The target is the CRISPR-associated endoribonuclease Cas2: MWVWVLFDLPVGTKAERKRATRFRNDLLDLGFEMVQFSVYLRHAWSREKAESFAQQVGGCVPEAGHVQVLFFTDKQYAQSQVFRGRTRPAKPDEKPRQLALF

The starting nanobody, numbered sequentially along its chain: EVQLVESGGGLVQPGGSLTLSCAASGFTFSTYSIAWYRQAPGKKRELVAGIDSVGDIYYADSVKGRFTISRDNAKNSVYLQMNSLRAEDTAVYYCAAIAFSREIGLPIEYWGQGTLVTVSS

The predicted pose of the binder on its target:
Amino acid sequence: MWVWVLFDLPVGTKAERKRATRFRNDLLDLGFEMVQFSVYLRHAWSREKAESFAQQVGGCVPEAGHVQVLFFTDKQYAQSQVFRGRTRPAKPDEKPRQLALF
Amino acid sequence: EVQLVESGGGLVQPGGSLTLSCAASGFTFSTYSIAWYRQAPGKKRELVAGIDSVGDIYYADSVKGRFTISRDNAKNSVYLQMNSLRAEDTAVYYCAAIAFSREIGLPIEYWGQGTLVTVSS
């Protein structure tokens, strides 16, 4: 099961930016990995573990902003479709999984 | 190049013990979830034990109290200590690394070649 953390935190002041940075570091310390800015994920062995990880994230949430935690089965995430924008004709440089590129 | 290499399989009597090893290369081992799967003839591959990057551990009910998973990040290795082995533990055992690939934006699984464990009197 995959646990996704999406957040929108205020960053208008120096103190707010520091709290947002601390929250991102807390997610890394909890074993989450960054997908993109404000989007983090972690693999969980079971639903019970996934729910436990969500509670740990909830304990780190700053006083302002909001955080969402989403749960996907391994099958649901593996079936995700990935699309890339193209600005020029090019072959991918990486060795991708063929199904993951369509 | 990512590689997972299992070792330590073999023939053992019921009630015996065996230690499986999985040596990893080609990736940042300490950030990945590592698992042992097994597949007996005519059965689906099943998750036996798993250990994640922060040391959280899973065991299948069928092996709890008999099997122990551990990781040594300095050696890029994961171990499965199998005690009190039974005939139903006979299978090919696979090491797997579970990762998120930033390059493709999807989960990937790296697999070893497997090592055969036979429990027979």

All structures here are modeled, so every effect on binding is a prediction rather than a measurement.

What happens when the binder's Ile51 becomes Arg, Glu103 becomes Met and Ile108 becomes Leu? Predicted affinity is essentially unchanged. Neither the starting design nor this mutant can be placed reliably on Cas2, so there are no contacts to compare. The starting design remains the baseline.

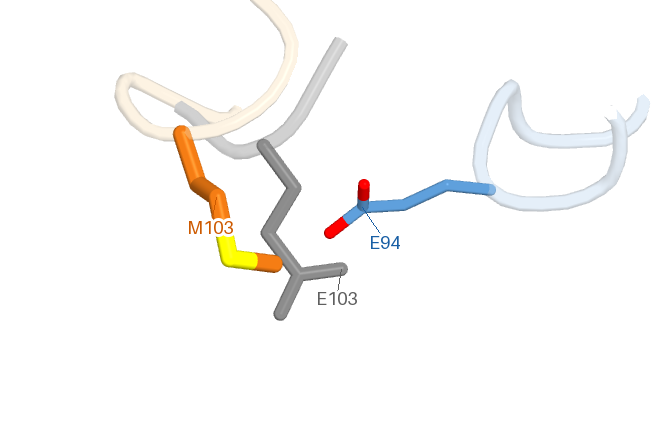
Glu103 to Met is shown with target Glu94, with the old side chain gray, the new one orange and the target blue. Here and below, any dashes link polar atoms that lie close in one sampled model; a bond that most other predictions lack is treated as absent in the text.

How does Val54 to Met with Leu106 to Gly fare? This mutant is expected to be a much stronger binder and becomes the baseline. It adopts a defined pose, with Met54 in CDR2 against target Gly31 and Arg42, and Gly106 in CDR3 grazing target Tyr77. Methionine's reach or glycine's flexibility may let the loops settle.

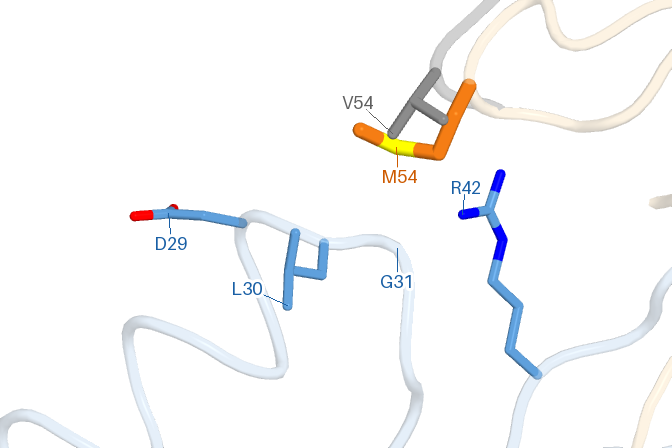
Val54 to Met is shown with target Asp29, Leu30, Gly31 and Arg42.

What do Ala35 to Tyr and Gly50 to Leu do? They are predicted to destabilize the complex severely. In the baseline, the binder's Ala35 rests against target Trp45 and its Gly50 brushes the same residue. The mutant has no dependable pose, plausibly because larger side chains fill the space the tryptophan needs.

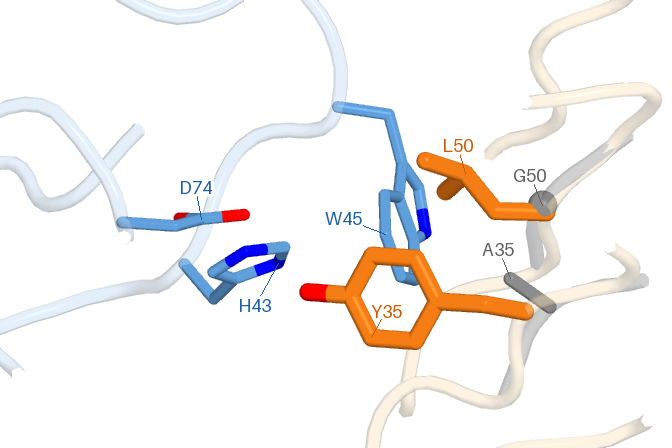
Ala35 to Tyr and Gly50 to Leu are overlaid on the baseline pose with target His43, Trp45 and Asp74.

What about Arg102 to Leu with Gly105 to Trp? Predicted affinity is lower. Arg102 hydrogen-bonds to the backbone of target Met34 and Val35, which a leucine side chain cannot do. Both new residues lie against target Val35, but this may not repay those bonds or the one lost between binder Ser33 and target His43.

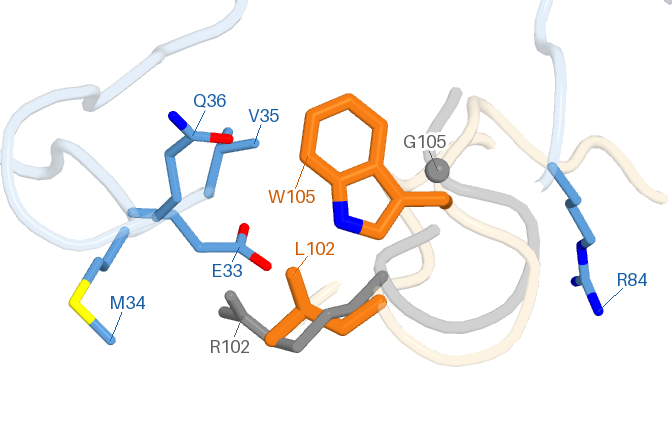
Arg102 to Leu and Gly105 to Trp appear with target Met34, Val35 and Gln36.

How do Ile34 to Met and Asp56 to Tyr affect binding? They are predicted to strengthen it, and both join the baseline. Tyr56 gives up a salt bridge to target Lys49 but still contacts that lysine and target Phe53, whose hydrocarbon surfaces may suit an aromatic ring. Binder residue 34 goes from grazing target Trp45 to hydrogen-bonding with it through the backbone. Either mutation could be responsible.

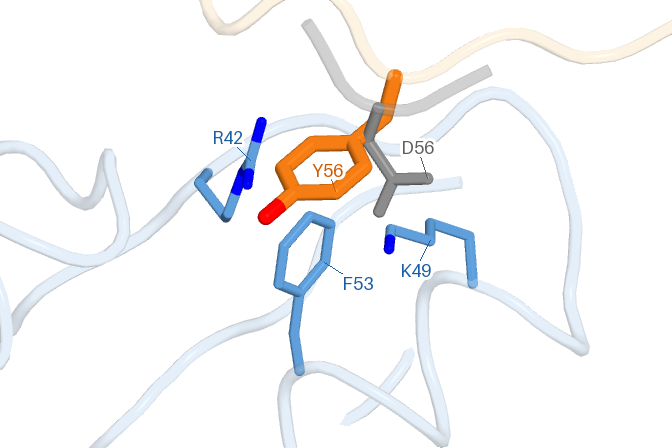
Asp56 to Tyr is shown with target Arg42, Lys49 and Phe53.

What follows from Ile98 to Leu and Glu109 to Asp? The mutant is expected to be a much weaker binder, and its placement becomes uncertain. Ile98 nestles among target Trp2, His43, Trp45 and Asp74, whereas Glu109 has no consistent partner. Leucine's different branching may fit poorly, though the contacts cannot establish this.

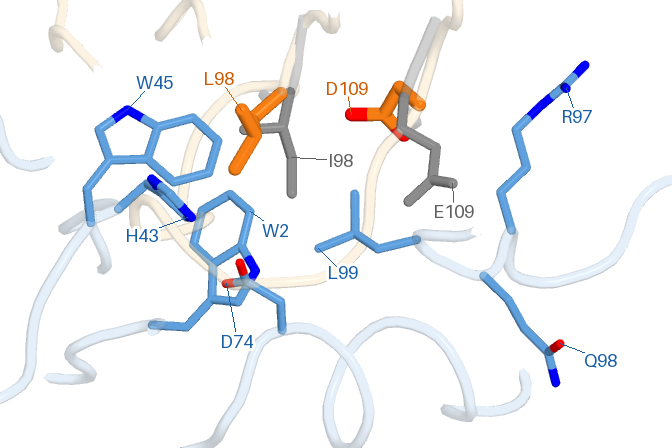
Ile98 to Leu and Glu109 to Asp are overlaid on the baseline pose with target Trp2, His43, Trp45 and Leu99.

Does pairing Pro107 to Phe with Glu109 to Thr change anything? It is predicted to weaken binding. Pro107 leans on target Tyr77, while Phe107 also reaches target Trp2, Glu33 and Leu41; Thr109 makes only glancing contact. The binder shifts, and its Ser33 loses target His43 and Trp45, which may outweigh the added packing.

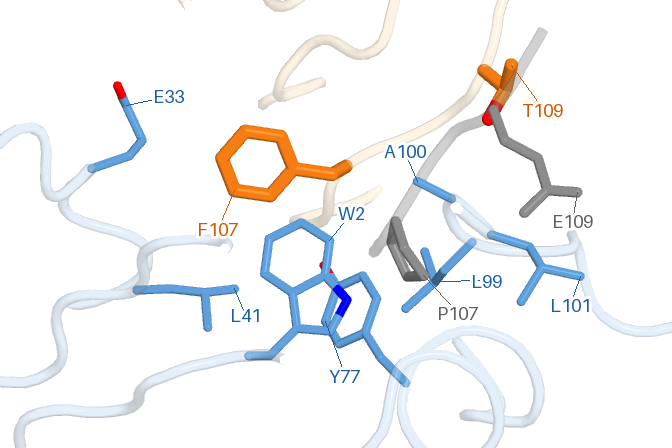
Pro107 to Phe and Glu109 to Thr appear with target Trp2, Tyr77 and Ala100.

What if Pro107 becomes Val and Glu109 becomes Tyr instead? Predicted affinity is far lower, and no clear pose emerges. Proline's rigid ring may help hold CDR3 against target Tyr77, although the new tyrosine could also be at fault.

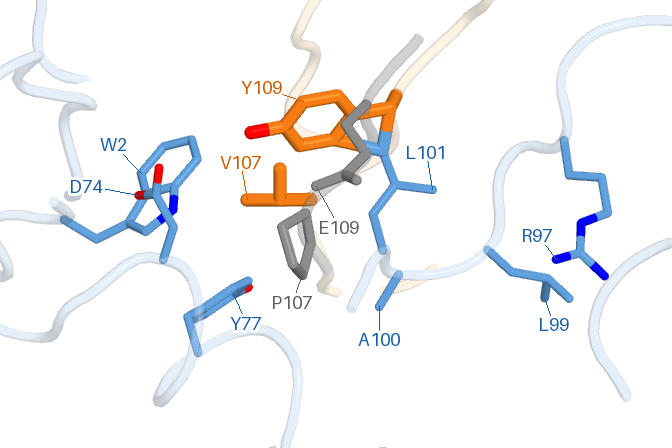
Pro107 to Val and Glu109 to Tyr appear with target Tyr77, Arg97 and Leu99.

How does the binder respond to Tyr58 to Leu and Ile104 to Trp? The pair is predicted to weaken binding greatly, leaving the pose unresolved. In the baseline, Tyr58 lies against target Trp45 and Ser46, and Ile104 makes a backbone hydrogen bond to target Arg84. Lost aromatic packing or added bulk could disturb these contacts.

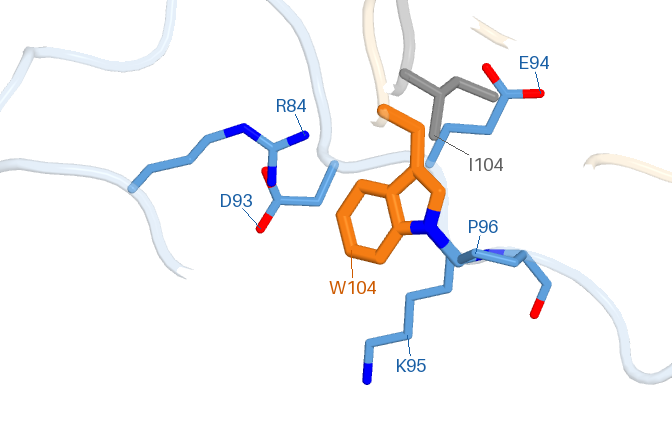
Ile104 to Trp is shown with target Arg84, Asp93, Glu94, Lys95 and Pro96.

And Tyr58 to Met with Arg102 to Ile? A much weaker binder is expected, again without a reliable pose. The mutations remove both the ring beside target Trp45 and the side chain that hydrogen-bonds to the backbone of target Met34. Either loss may matter.

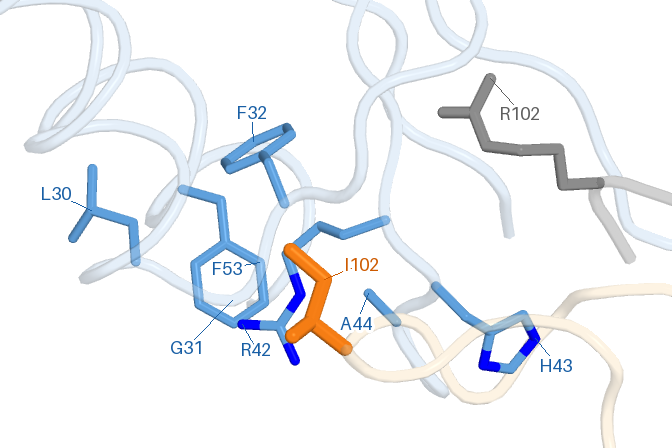
Arg102 to Ile is overlaid on the baseline pose with target Gly31, Phe32, Arg42 and His43.

What happens when Ser30 to Arg accompanies Ile98 to Leu and Glu109 to Asp? The combination is predicted to destabilize the complex greatly. Ser30 has no regular contact with the target, and arginine there does not restore the pose lost with the other two mutations.

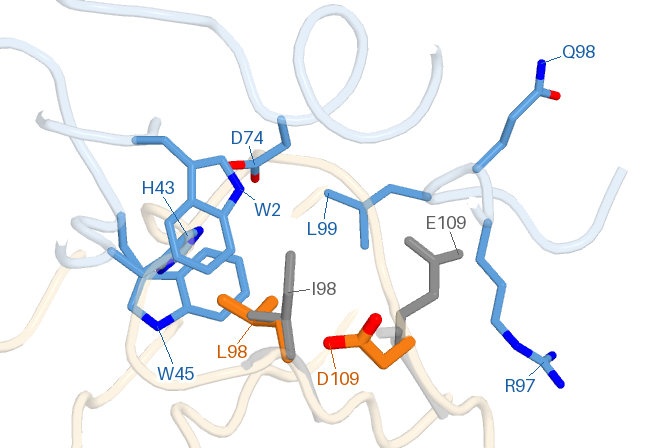
Ile98 to Leu and Glu109 to Asp are overlaid on the baseline pose with target Trp45, Asp74, Arg97 and Gln98.

What comes of Met54 to Leu's aromatic alternative, Met54 to His, together with Arg102 to Met? Predicted affinity is much lower, and the binder cannot be placed with confidence. Met54 rests on target Leu30 and Gly31, where a polar ring may fit less well than a flexible chain. Methionine at 102 also cannot replace arginine's hydrogen bond to the target backbone.

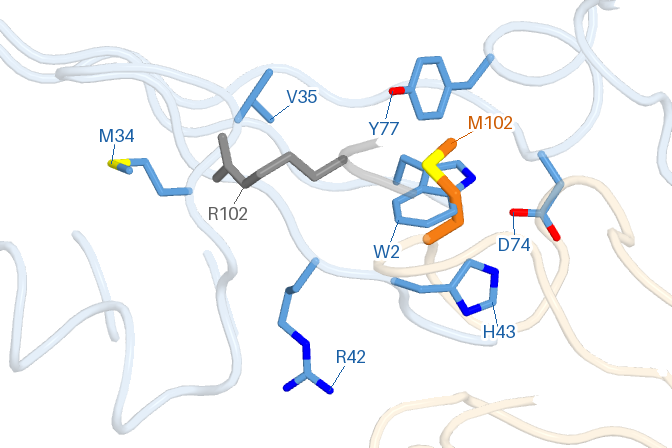
Arg102 to Met is overlaid on the baseline pose with target Met34, Val35 and Arg42.

How do Met54 to Leu, Tyr56 to Asp and Glu103 to Ser fare together? They are predicted to weaken binding sharply. Leu54 only skims target Gly31 and Arg42, and Asp56 leaves target Lys49 and Phe53 for a salt bridge with that arginine. Ser103 preserves the backbone hydrogen bond to target Arg84, but CDR1 loses its bonds to target His43 and Trp45, suggesting that the disturbance spreads beyond CDR2.

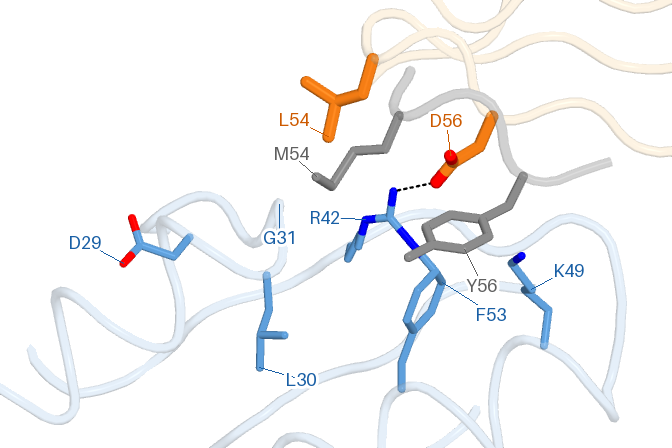
Met54 to Leu and Tyr56 to Asp appear with target Gly31, Arg42, Lys49 and Phe53.

What if Ile104 to Thr is combined with Ile98 to Leu and Glu109 to Asp? Predicted affinity is about level with the baseline, which is kept. Asp109 now contacts target Arg97 and Leu99 and hydrogen-bonds to the backbone of target Gln98 and Leu99. Leu98 trades target Trp2 and Asp74 for Leu99, and Thr104 loses the backbone bond to target Arg84.

Only Thr104 separates this mutant from the earlier Leu98 and Asp109 pair, so it accounts for the recovery. It scarcely meets the target, which suggests an indirect effect on loop shape.

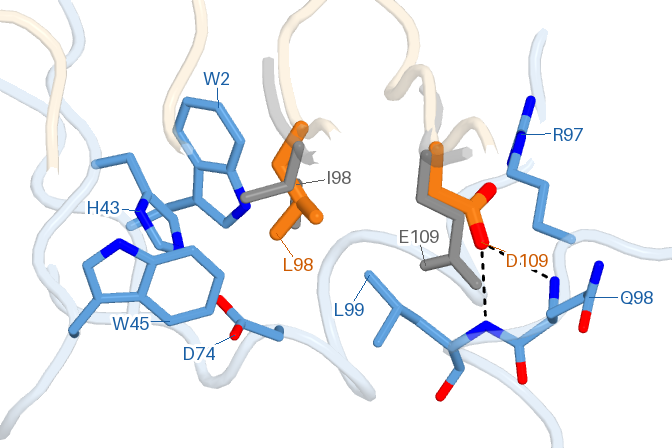
Ile98 to Leu and Glu109 to Asp appear with target His43, Trp45, Arg97, Gln98 and Leu99.

What is the effect of Phe100 to Asn, Arg102 to Phe and Pro107 to Trp? The mutant is expected to be a far weaker binder, with no settled pose. Phe100 normally occupies a hydrophobic patch formed by target Trp2, Val35, Leu41 and Tyr77. Small, polar asparagine probably suits it poorly, though losing Arg102 and Pro107 may contribute too.

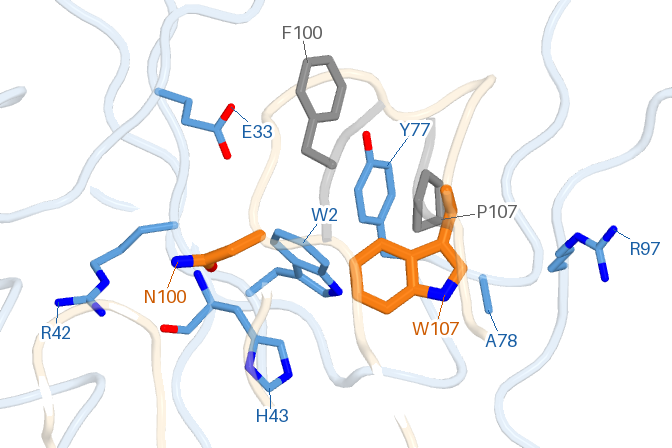
Phe100 to Asn and Pro107 to Trp are overlaid on the baseline pose with target Trp2, Glu33 and Tyr77.

Where do Tyr56 to Ser, Phe100 to Trp and Glu109 to Arg lead? Predicted affinity is lower. Trp100 keeps the hydrophobic patch and adds target Trp4, while Arg109 forms a salt bridge with target Asp74. However, Ser56 gives up target Lys49 and Phe53 for a backbone bond to Trp45. The pose shifts, and binder Met34 and Tyr37 lose interactions with that tryptophan, perhaps costing more than is gained.

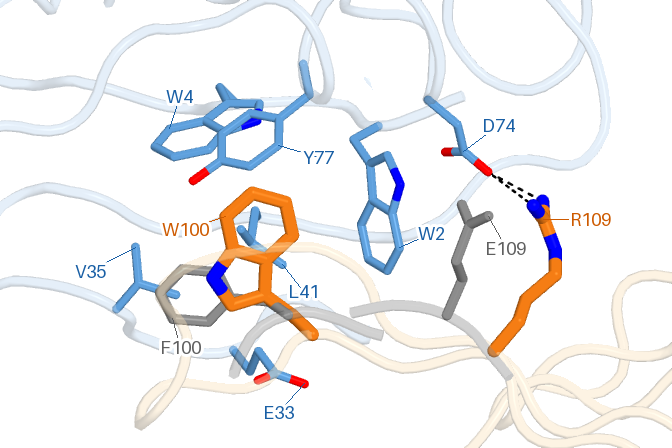
Phe100 to Trp and Glu109 to Arg appear with target Trp2, Trp4, Asp74 and Tyr77.

What do Tyr32 to Phe, Ile104 to Thr and Glu109 to Asp do together? They are predicted to stabilize the complex, and this mutant becomes the baseline. Unlike the longer glutamate, Asp109 hydrogen-bonds to the backbone of target Gln98 and Leu99. The binder's framework joins in, with Tyr37 reaching target Phe102 and Arg45 bonding to target Gln98.

These gains may outweigh the lost backbone bonds from binder residues 103 and 104 to target Arg84. Phe32, like the tyrosine before it, has no steady partner. The advantage over the similar Leu98 mutant could come from keeping Ile98 or from an indirect effect of Phe32.

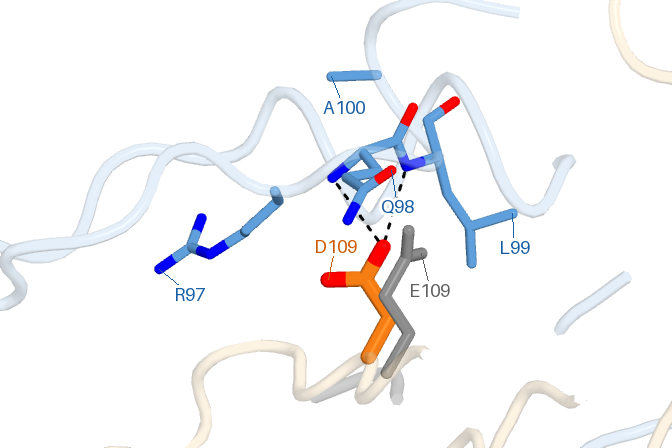
Glu109 to Asp is shown with target Arg97, Gln98, Leu99 and Ala100.

What happens with the reversions Tyr56 to Asp and Thr104 to Ile? Predicted affinity is far lower. Asp56 regains its salt bridge to target Lys49 but loses target Phe53, while residue 104 still only grazes the target. The binder shifts, and CDR1 loses its hydrogen bonds to target His43 and Trp45. Both reversions may contribute.

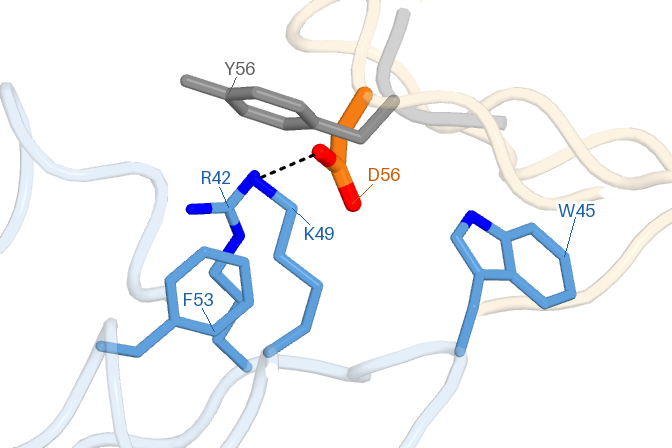
Tyr56 to Asp is shown with target Arg42, Trp45, Lys49 and Phe53.

The best design overall carries Tyr32 to Phe, Ile34 to Met, Val54 to Met, Asp56 to Tyr, Ile104 to Thr, Leu106 to Gly and Glu109 to Asp. It is expected to be a much stronger binder than the starting design, and its interface is modeled with moderate confidence.

Its sequence is: EVQLVESGGGLVQPGGSLTLSCAASGFTFSTFSMAWYRQAPGKKRELVAGIDSMGYIYYADSVKGRFTISRDNAKNSVYLQMNSLRAEDTAVYYCAAIAFSRETGGPIDYWGQGTLVTVSS

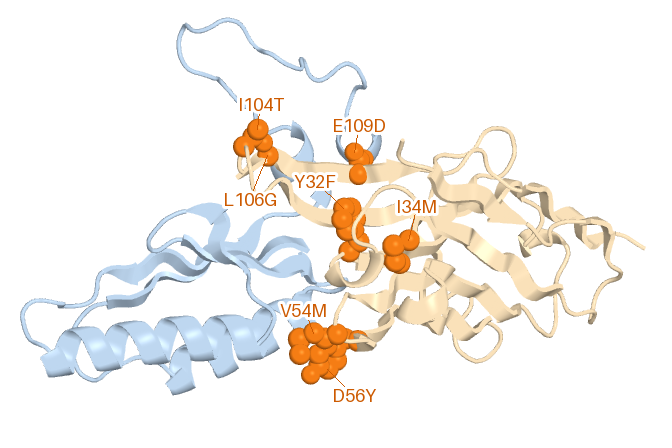
The whole complex shows the target in pale blue, the binder in pale orange and the mutated side chains as orange spheres.

The predictions favor a binder that surrounds target Trp45, using small residues at 35 and 50, tyrosines at 37 and 58, and Ile98, while Ser33 and the backbone of residue 34 hydrogen-bond to target His43 and Trp45 respectively. In CDR2, they favor flexible Met54 beside target Gly31 and aromatic Tyr56 against target Lys49 and Phe53. In CDR3, they favor Phe100 on the hydrophobic patch, Gly106 and Pro107 near target Tyr77, and short, acidic Asp109, accompanied by Thr104, at the backbone of target Gln98 and Leu99.

They disfavor bulk at binder positions 35 and 50, aspartate at 56, hydrophobic replacements for Arg102, and new contacts gained at the expense of those around target His43 and Trp45. Because the mutations come in groups, most of these single-position preferences remain inferences.